# A minibinder against methyltransferase type 11

The target is methyltransferase type 11 from Pseudomonadota.

Target sequence: METESSSTPYQDFARVQMLPFVPQQARRVLDVGCHMGGFGRALKARGQTEVWGVEPNPDTASVAARSLDRVLTGLFSAELALPDHYFDAVVFNDVLEHMPDPWAALKLAAGKLAPQGSIVASIPNLRHIDNLLHIVRDRDFNYEATGIRDRTHLRFYTRKSLPRLFEESGLEILALEGINEDWWTPSLPRRLAFRVFKSFLADTRHIQYAVVARPISGA

Starting binder sequence: MKEKEEKLKEKIIKALYKKIEELSKEGKNKEIEQDLTIVLLFLMIAETPEQSVVVFKFVKFFIKEYGIKDVDLEEIEEMIKLLEEEIKNQ

Backbone model:
Amino acid sequence: METESSSTPYQDFARVQMLPFVPQQARRVLDVGCHMGGFGRALKARGQTEVWGVEPNPDTASVAARSLDRVLTGLFSAELALPDHYFDAVVFNDVLEHMPDPWAALKLAAGKLAPQGSIVASIPNLRHIDNLLHIVRDRDFNYEATGIRDRTHLRFYTRKSLPRLFEESGLEILALEGINEDWWTPSLPRRLAFRVFKSFLADTRHIQYAVVARPISGA
Amino acid sequence: MKEKEEKLKEKIIKALYKKIEELSKEGKNKEIEQDLTIVLLFLMIAETPEQSVVVFKFVKFFIKEYGIKDVDLEEIEEMIKLLEEEIKNQ
């Protein structure tokens, strides 16, 4: 009697929660790992936005192409025919953790940004309370088919390690915020205990972090 | 006092892991397992007497609520009193 396993963060609320991090005035946006184009459709619904996508699965990419301005099938790489200095935002919604070399991906994305452009990313939070409790309870790290310990994840990040990733990639962070708070509601005593241990627990409430970053001048 | 507190924490942690193992084998009480695991985490990270008082009060509550038998409630109550006196004298 299996209930549905927890979805990946972007399948739940990550896409809606990420819209505010893309500037309202952005006119050209690249959605890396665009899947069927859902995020791009949401961007276009709020205004006149040219949205490109990159998606490795050709069937999924062809669906996205019905609603996005352009979709390139393949992995995000220098081999794709993407214009330099063109996009007001390059978006990585739950994509960087699947990449063997996210540093290279971020450097490449920086070259595609128009002046004043930004990189916008959502990334799973290794310190989310469910993962911490798994480690405490089981003293183990058991890979799963979905979620934070998804066996397809190659990179794991925390609120502390995300600035290091972006800085090492020549970027400075403009925003770093938790998104998609887990909705299990602890008992009143547990809520009071979370207040007492706030310093330790502050970065464990959200399943993902949203990052907005820009190239460091002279990088 | 620190030695007494640490020995009591060790006893409580052992009892909590035992109870969690029992509940896990039954497969029915996932919310209780989460509550007890949260208390384990707090026992491990508490640093101040104020934090310890909160944690020991949670332990007392859960021992009563879930019938955990390997821990002496009077010992916990005595530790809470000692810690509250320490806080008062700071």

Structures and outcomes are computed, not measured, with each effect drawn from a comparison of predicted interfaces.

## The central helix and its neighbours

The first step applies Q34D+I45V to the binder, and predicted binding declines. The new Asp34 forms a salt bridge with target Arg137, while binder Ser24 and Glu33 lose their bonds to that arginine, so the acid may simply displace existing partners. Val45, a carbon shorter than isoleucine, still rests on target Phe197 and Phe200. The starting sequence remains the working design.

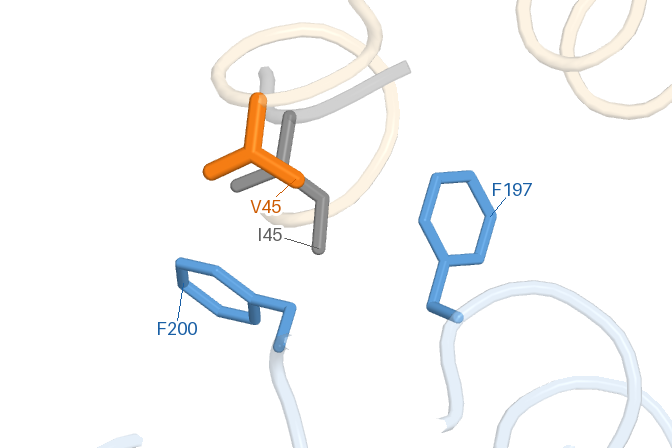
I45V beside target Phe197 and Phe200, with the old side chain gray, the new one orange and target residues blue. The close-ups each come from a single predicted structure, whose polar contacts are dashed; the discussion ignores those that don't recur across predictions.

The S24Q+V54F variant is predicted to associate about as readily as the working design. Binder Val54 meets only target Val196, whereas the larger Phe54 also covers Leu192, Ala193 and Phe197. Binder position 24 trades its hydrogen bond to target Arg137 for one to Asp138. Gains and losses may cancel, and neither swap is kept.

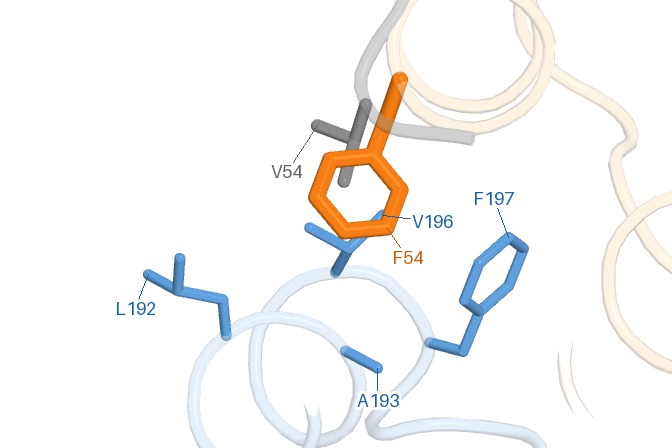
V54F with target Leu192, Ala193, Val196 and Phe197.

Relative to the working design, D35Y+L41K+I45T greatly weakens the modelled association. No reliable pose emerges, so only the old contacts offer clues. Tyr35 removes the charge that pairs with target Arg190, Lys41 brings a charge near target Leu133 and Phe200, and Thr45 adds a hydroxyl where isoleucine meets aromatic rings. Any of these could be costly, and all are dropped.

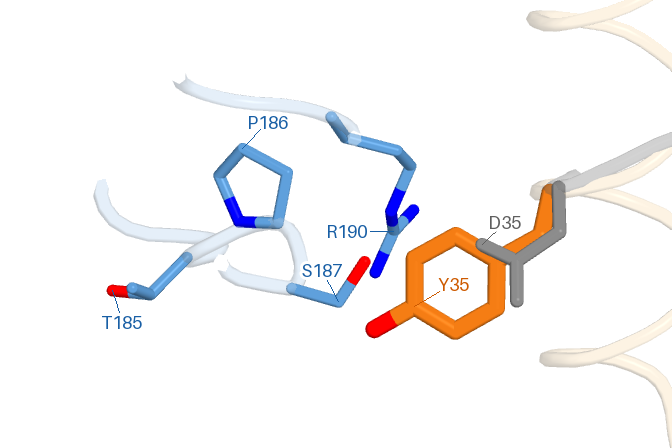
D35Y laid onto the earlier design's pose, near target Thr185, Pro186, Ser187 and Arg190.

The next step combines I45V+V54F, and the predicted result is a decline in binding. Phe54 again spreads over the target helix around Val196, and Val45 keeps the aromatic partners of isoleucine. Elsewhere, binder Asp35 stops leaning on target Arg190 and binder Phe58 leaves target Ala193, though binder Gln34 gains a hydrogen bond to Arg190. These shifts do not clearly explain the decline, and the pair is set aside.

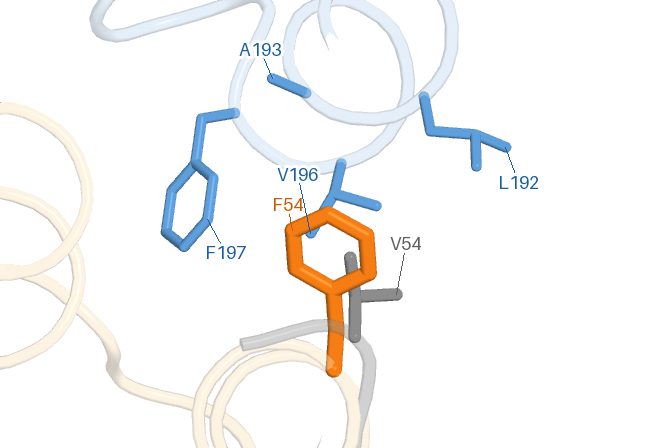
V54F facing target Leu192, Ala193, Val196 and Phe197.

With I20V+A46L, the binder is expected to associate far less readily, and the working design stands. The variant cannot be placed with confidence. Beforehand, binder Ile20 lies against target Arg137, and Ala46, in a binder loop, against target Phe197. Valine may withdraw support from the arginine, or leucine may be too bulky beside the ring.

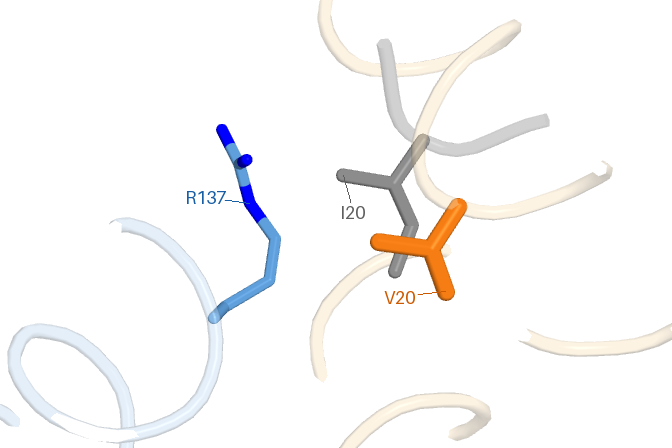
I20V next to target Arg137.

## Around target Arg190 and Phe197

D35Y+F58V sharply weakens the predicted association and is not kept. Without a trustworthy pose, the plausible costs are the salt bridge from binder Asp35 to target Arg190 and the reach of binder Phe58 to target Pro189 and Ala193. Both variants containing D35Y fare badly, which casts suspicion on that swap without isolating it.

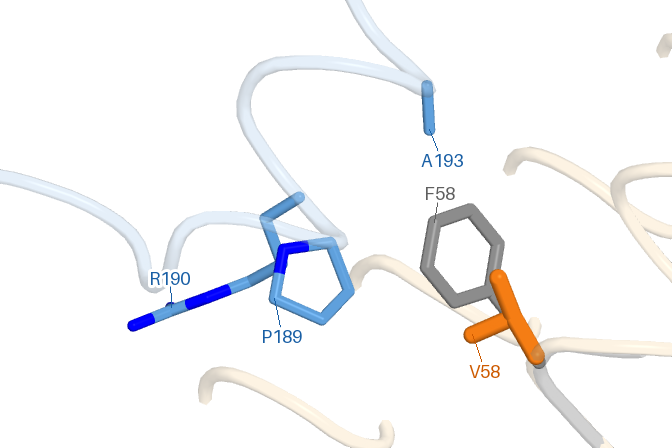
F58V laid onto the earlier design's pose, with target Pro189, Arg190 and Ala193.

The binder next receives E31A+F42W, and computed binding declines. Ala31 cannot make the salt bridge that glutamate forms with target Arg190. Trp42 retains target Ala193 and Phe197 and gains Pro189, but gives up Phe194 and Leu201, suggesting that the bigger ring sits differently. New contacts elsewhere, including binder Phe62 on target Pro189, apparently do not compensate, and both swaps are discarded.

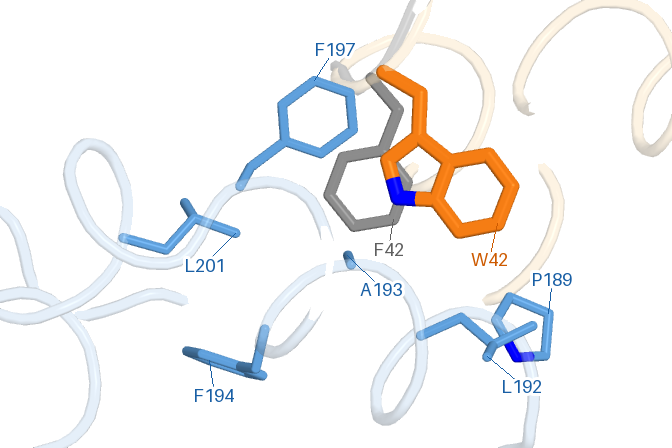
F42W among target Pro189, Leu192, Ala193, Phe194, Phe197 and Leu201.

The F42L+V54F+V55A variant is predicted to associate more readily and becomes the working design. Leu42 keeps only target Ala193 and Phe197, Ala55 loses valine's hold on Phe197, and Phe54 spans target Leu192, Ala193, Val196 and Phe197. The earlier variants with V54F show no gain, so the smaller residues at 42 and 55 may help the new ring settle. Credit belongs to the combination.

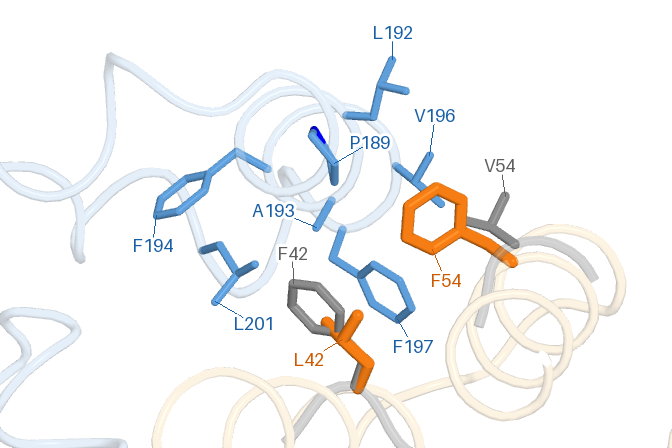
F42L+V54F with target Pro189, Leu192, Ala193, Phe194, Val196, Phe197 and Leu201.

Against this new working design, T37I+L42S+F54N weakens the modelled association severely. The complex has no dependable arrangement. Ser42 and Asn54 put small polar groups where leucine and phenylalanine cover the target's nonpolar surface around Ala193 and Phe197, a likely penalty. Ile37 also enlarges a residue nestled against target Leu133, Val136 and Arg137. None carries forward.

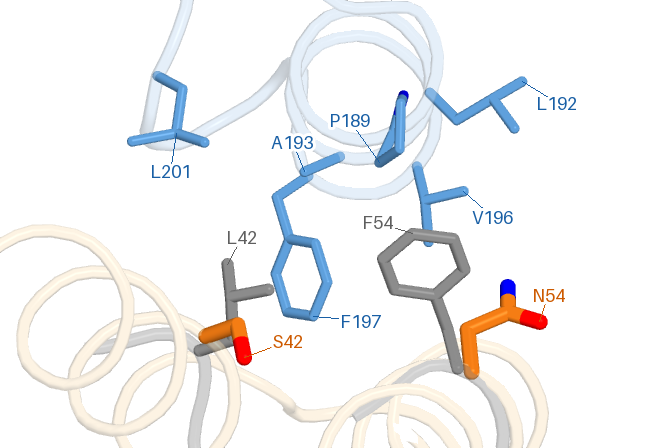
L42S+F54N laid onto the earlier design's pose, near target Leu192, Ala193, Val196 and Phe197.

## Target Val136 and the aromatic patch

The following step makes L40I+I45V, and predicted binding improves. Ile40 meets target Val136 as leucine does, and Val45 stays on target Phe197 and Phe200. Some packing disappears, including binder Leu41 on target Leu133 and binder Met44 on target Val136, so the contacts do not explain the gain. Both swaps join the working design. I45V also appears in two poorer variants, so its value may depend on the surrounding residues.

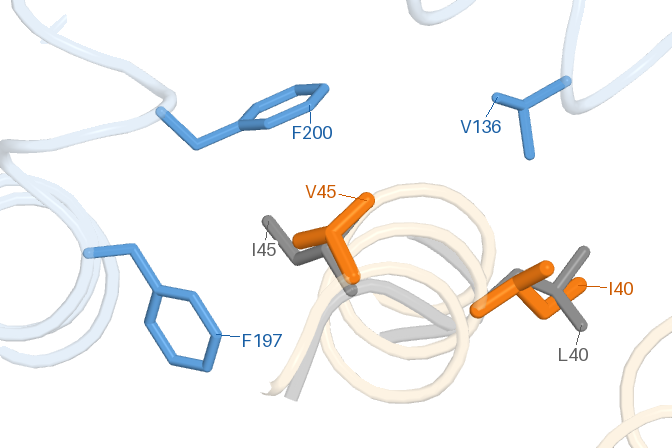
L40I+I45V with target Val136, Phe197 and Phe200.

Carrying I40M+L42M+A46V, the binder is expected to associate much less readily, and the swaps are dropped. Its position on the target becomes uncertain. Flexible methionines replace the branched side chains that meet target Val136 and Phe197, and valine adds bulk where binder Ala46 touches Phe197. As with A46L, crowding at the loop is plausible but not isolated.

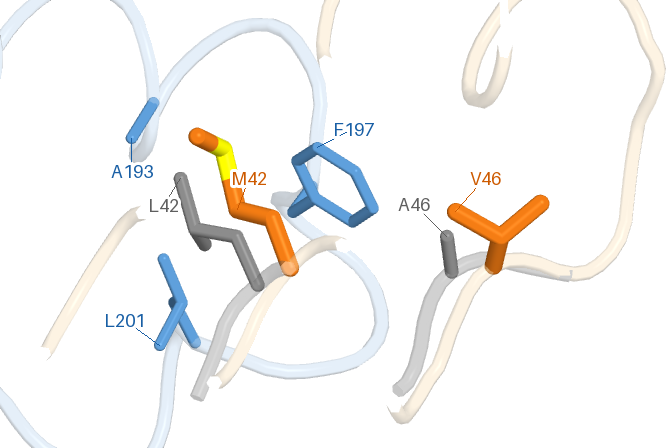
L42M+A46V beside target Ala193, Phe197 and Leu201.

Compared with the working design, Q51Y+F54Y greatly weakens the predicted association. Tyr51 lies against target Val196 and Phe197 but lacks glutamine's hydrogen bond to the Val196 backbone. Tyr54 loses target Leu192 and Ala193, perhaps because its hydroxyl suits that nonpolar spot poorly. Binder Phe58 picks up those residues, while binder Ala46 comes off target Phe197. The working design is unchanged.

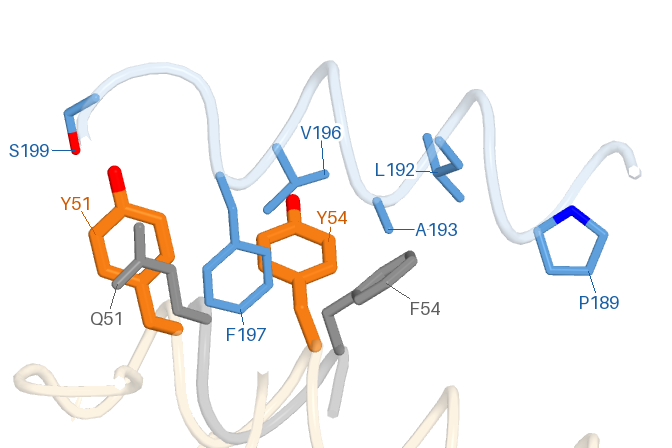
Q51Y+F54Y with target Pro189, Leu192, Ala193, Val196, Phe197 and Ser199.

## Target Asp130, Trp184 and the arginines

Q34D+I38L comes next, and computed binding improves. Where Gln34 only grazes the target, Asp34 hydrogen-bonds to Trp184 and rests on Leu133. It also sits near the like charge of target Asp130, which a new salt bridge from binder Lys30 to Asp130 may offset. Leu38 merely brushes target Leu133, Trp184 and Arg190, which isoleucine contacts firmly. That looser fit may let Asp34 take a different role than in the first step. Both swaps are kept.

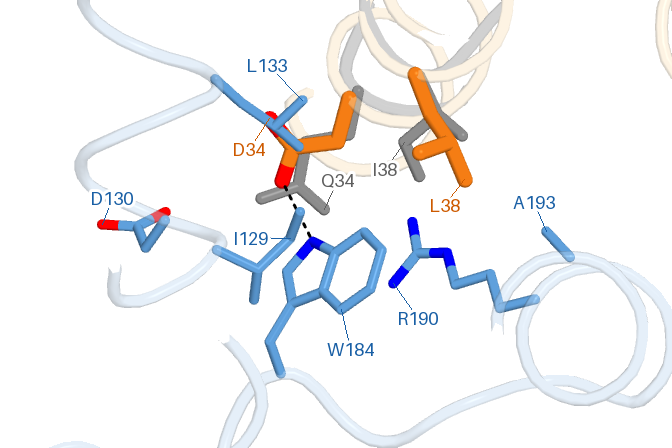
Q34D+I38L among target Ile129, Asp130, Leu133, Trp184, Arg190 and Ala193.

The Y17F+E31L+L42I variant is predicted to associate less readily and is not adopted. Without the tyrosine hydroxyl, Phe17 loses the hydrogen bond to the backbone of target Val136, and its packing against Arg137 and Arg139 fades. Leu31 preserves a backbone hydrogen bond to target Arg190, and Ile42 still meets target Phe197. This points toward position 17, although the other swaps could contribute.

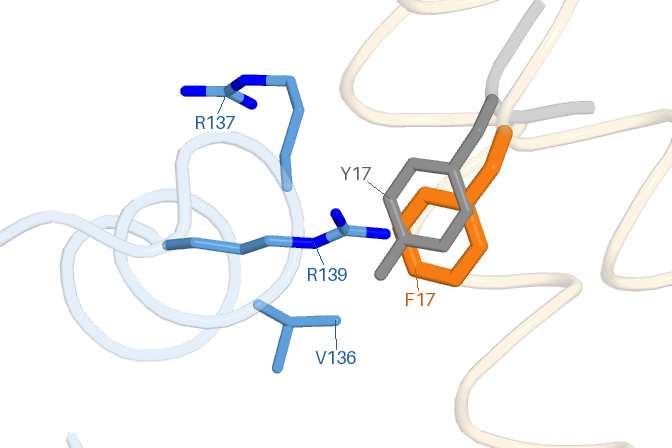
Y17F beside target Val136, Arg137 and Arg139.

Relative to the working design, K28Q+K30N+D35Q weakens the modelled association. Gln28 removes a positive charge from the vicinity of target Arg137, which should relieve repulsion. However, Asn30 and Gln35 give up the salt bridges to target Asp130 and Arg190, respectively. Those losses probably outweigh the relief, and the charged residues stay.

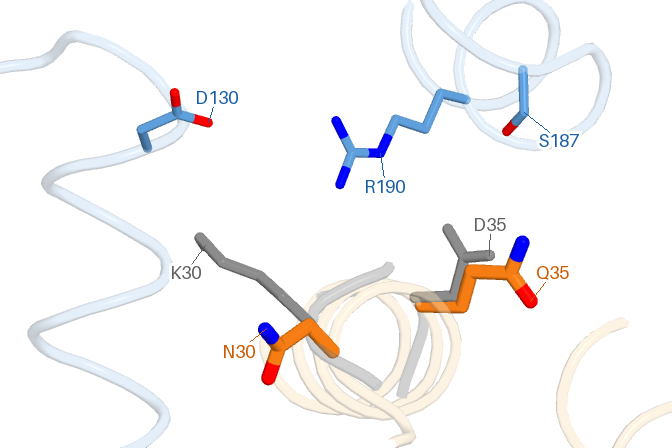
K30N+D35Q with target Asp130, Ser187 and Arg190.

## The whole interface

The best design carries Q34D+I38L+L40I+F42L+I45V+V54F+V55A. It is predicted to bind far better than the start, with a confidently modelled interface.

Final binder sequence: MKEKEEKLKEKIIKALYKKIEELSKEGKNKEIEDDLTLVILLLMVAETPEQSVFAFKFVKFFIKEYGIKDVDLEEIEEMIKLLEEEIKNQ

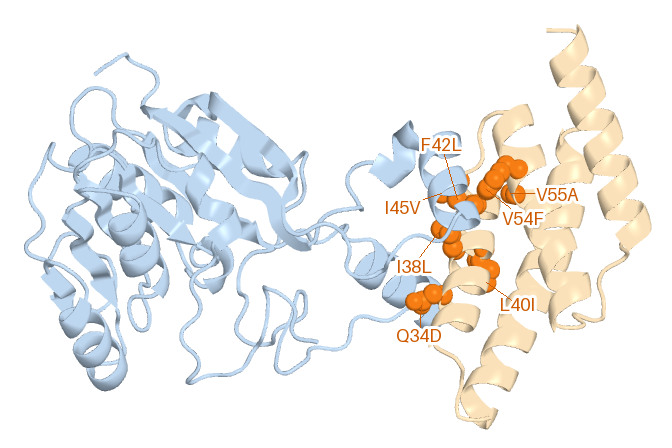
The whole final complex, with the target pale blue, the binder pale orange and side chains that differ from the start as orange spheres.

The predictions favor nonpolar side chains of well-matched size over the target surface from Leu192 to Phe200. On the binder, that means phenylalanine at 54 together with leucine at 42 and alanine at 55, supported by Leu41, Val45, a small Ala46 and Phe58 on target Pro189. Binder Ile20, Thr37 and Ile40 cover the other patch, around target Leu133, Val136 and Arg137.

They also favor specific polar partners. Binder Tyr17 and Gln51 hydrogen-bond to the target backbone, while binder Ser24 and Glu33 hold target Arg137. Binder Lys30 pairs with target Asp130, binder Asp35 with target Arg190, and binder Asp34, alongside Leu38, bonds to target Trp184.

Because the swaps come in groups, the warnings are inferences. The predictions lean against adding polarity at binder positions 41, 42, 45 and 54, enlarging Ala46, removing the Tyr17 hydroxyl and neutralizing the charges that pair with the target.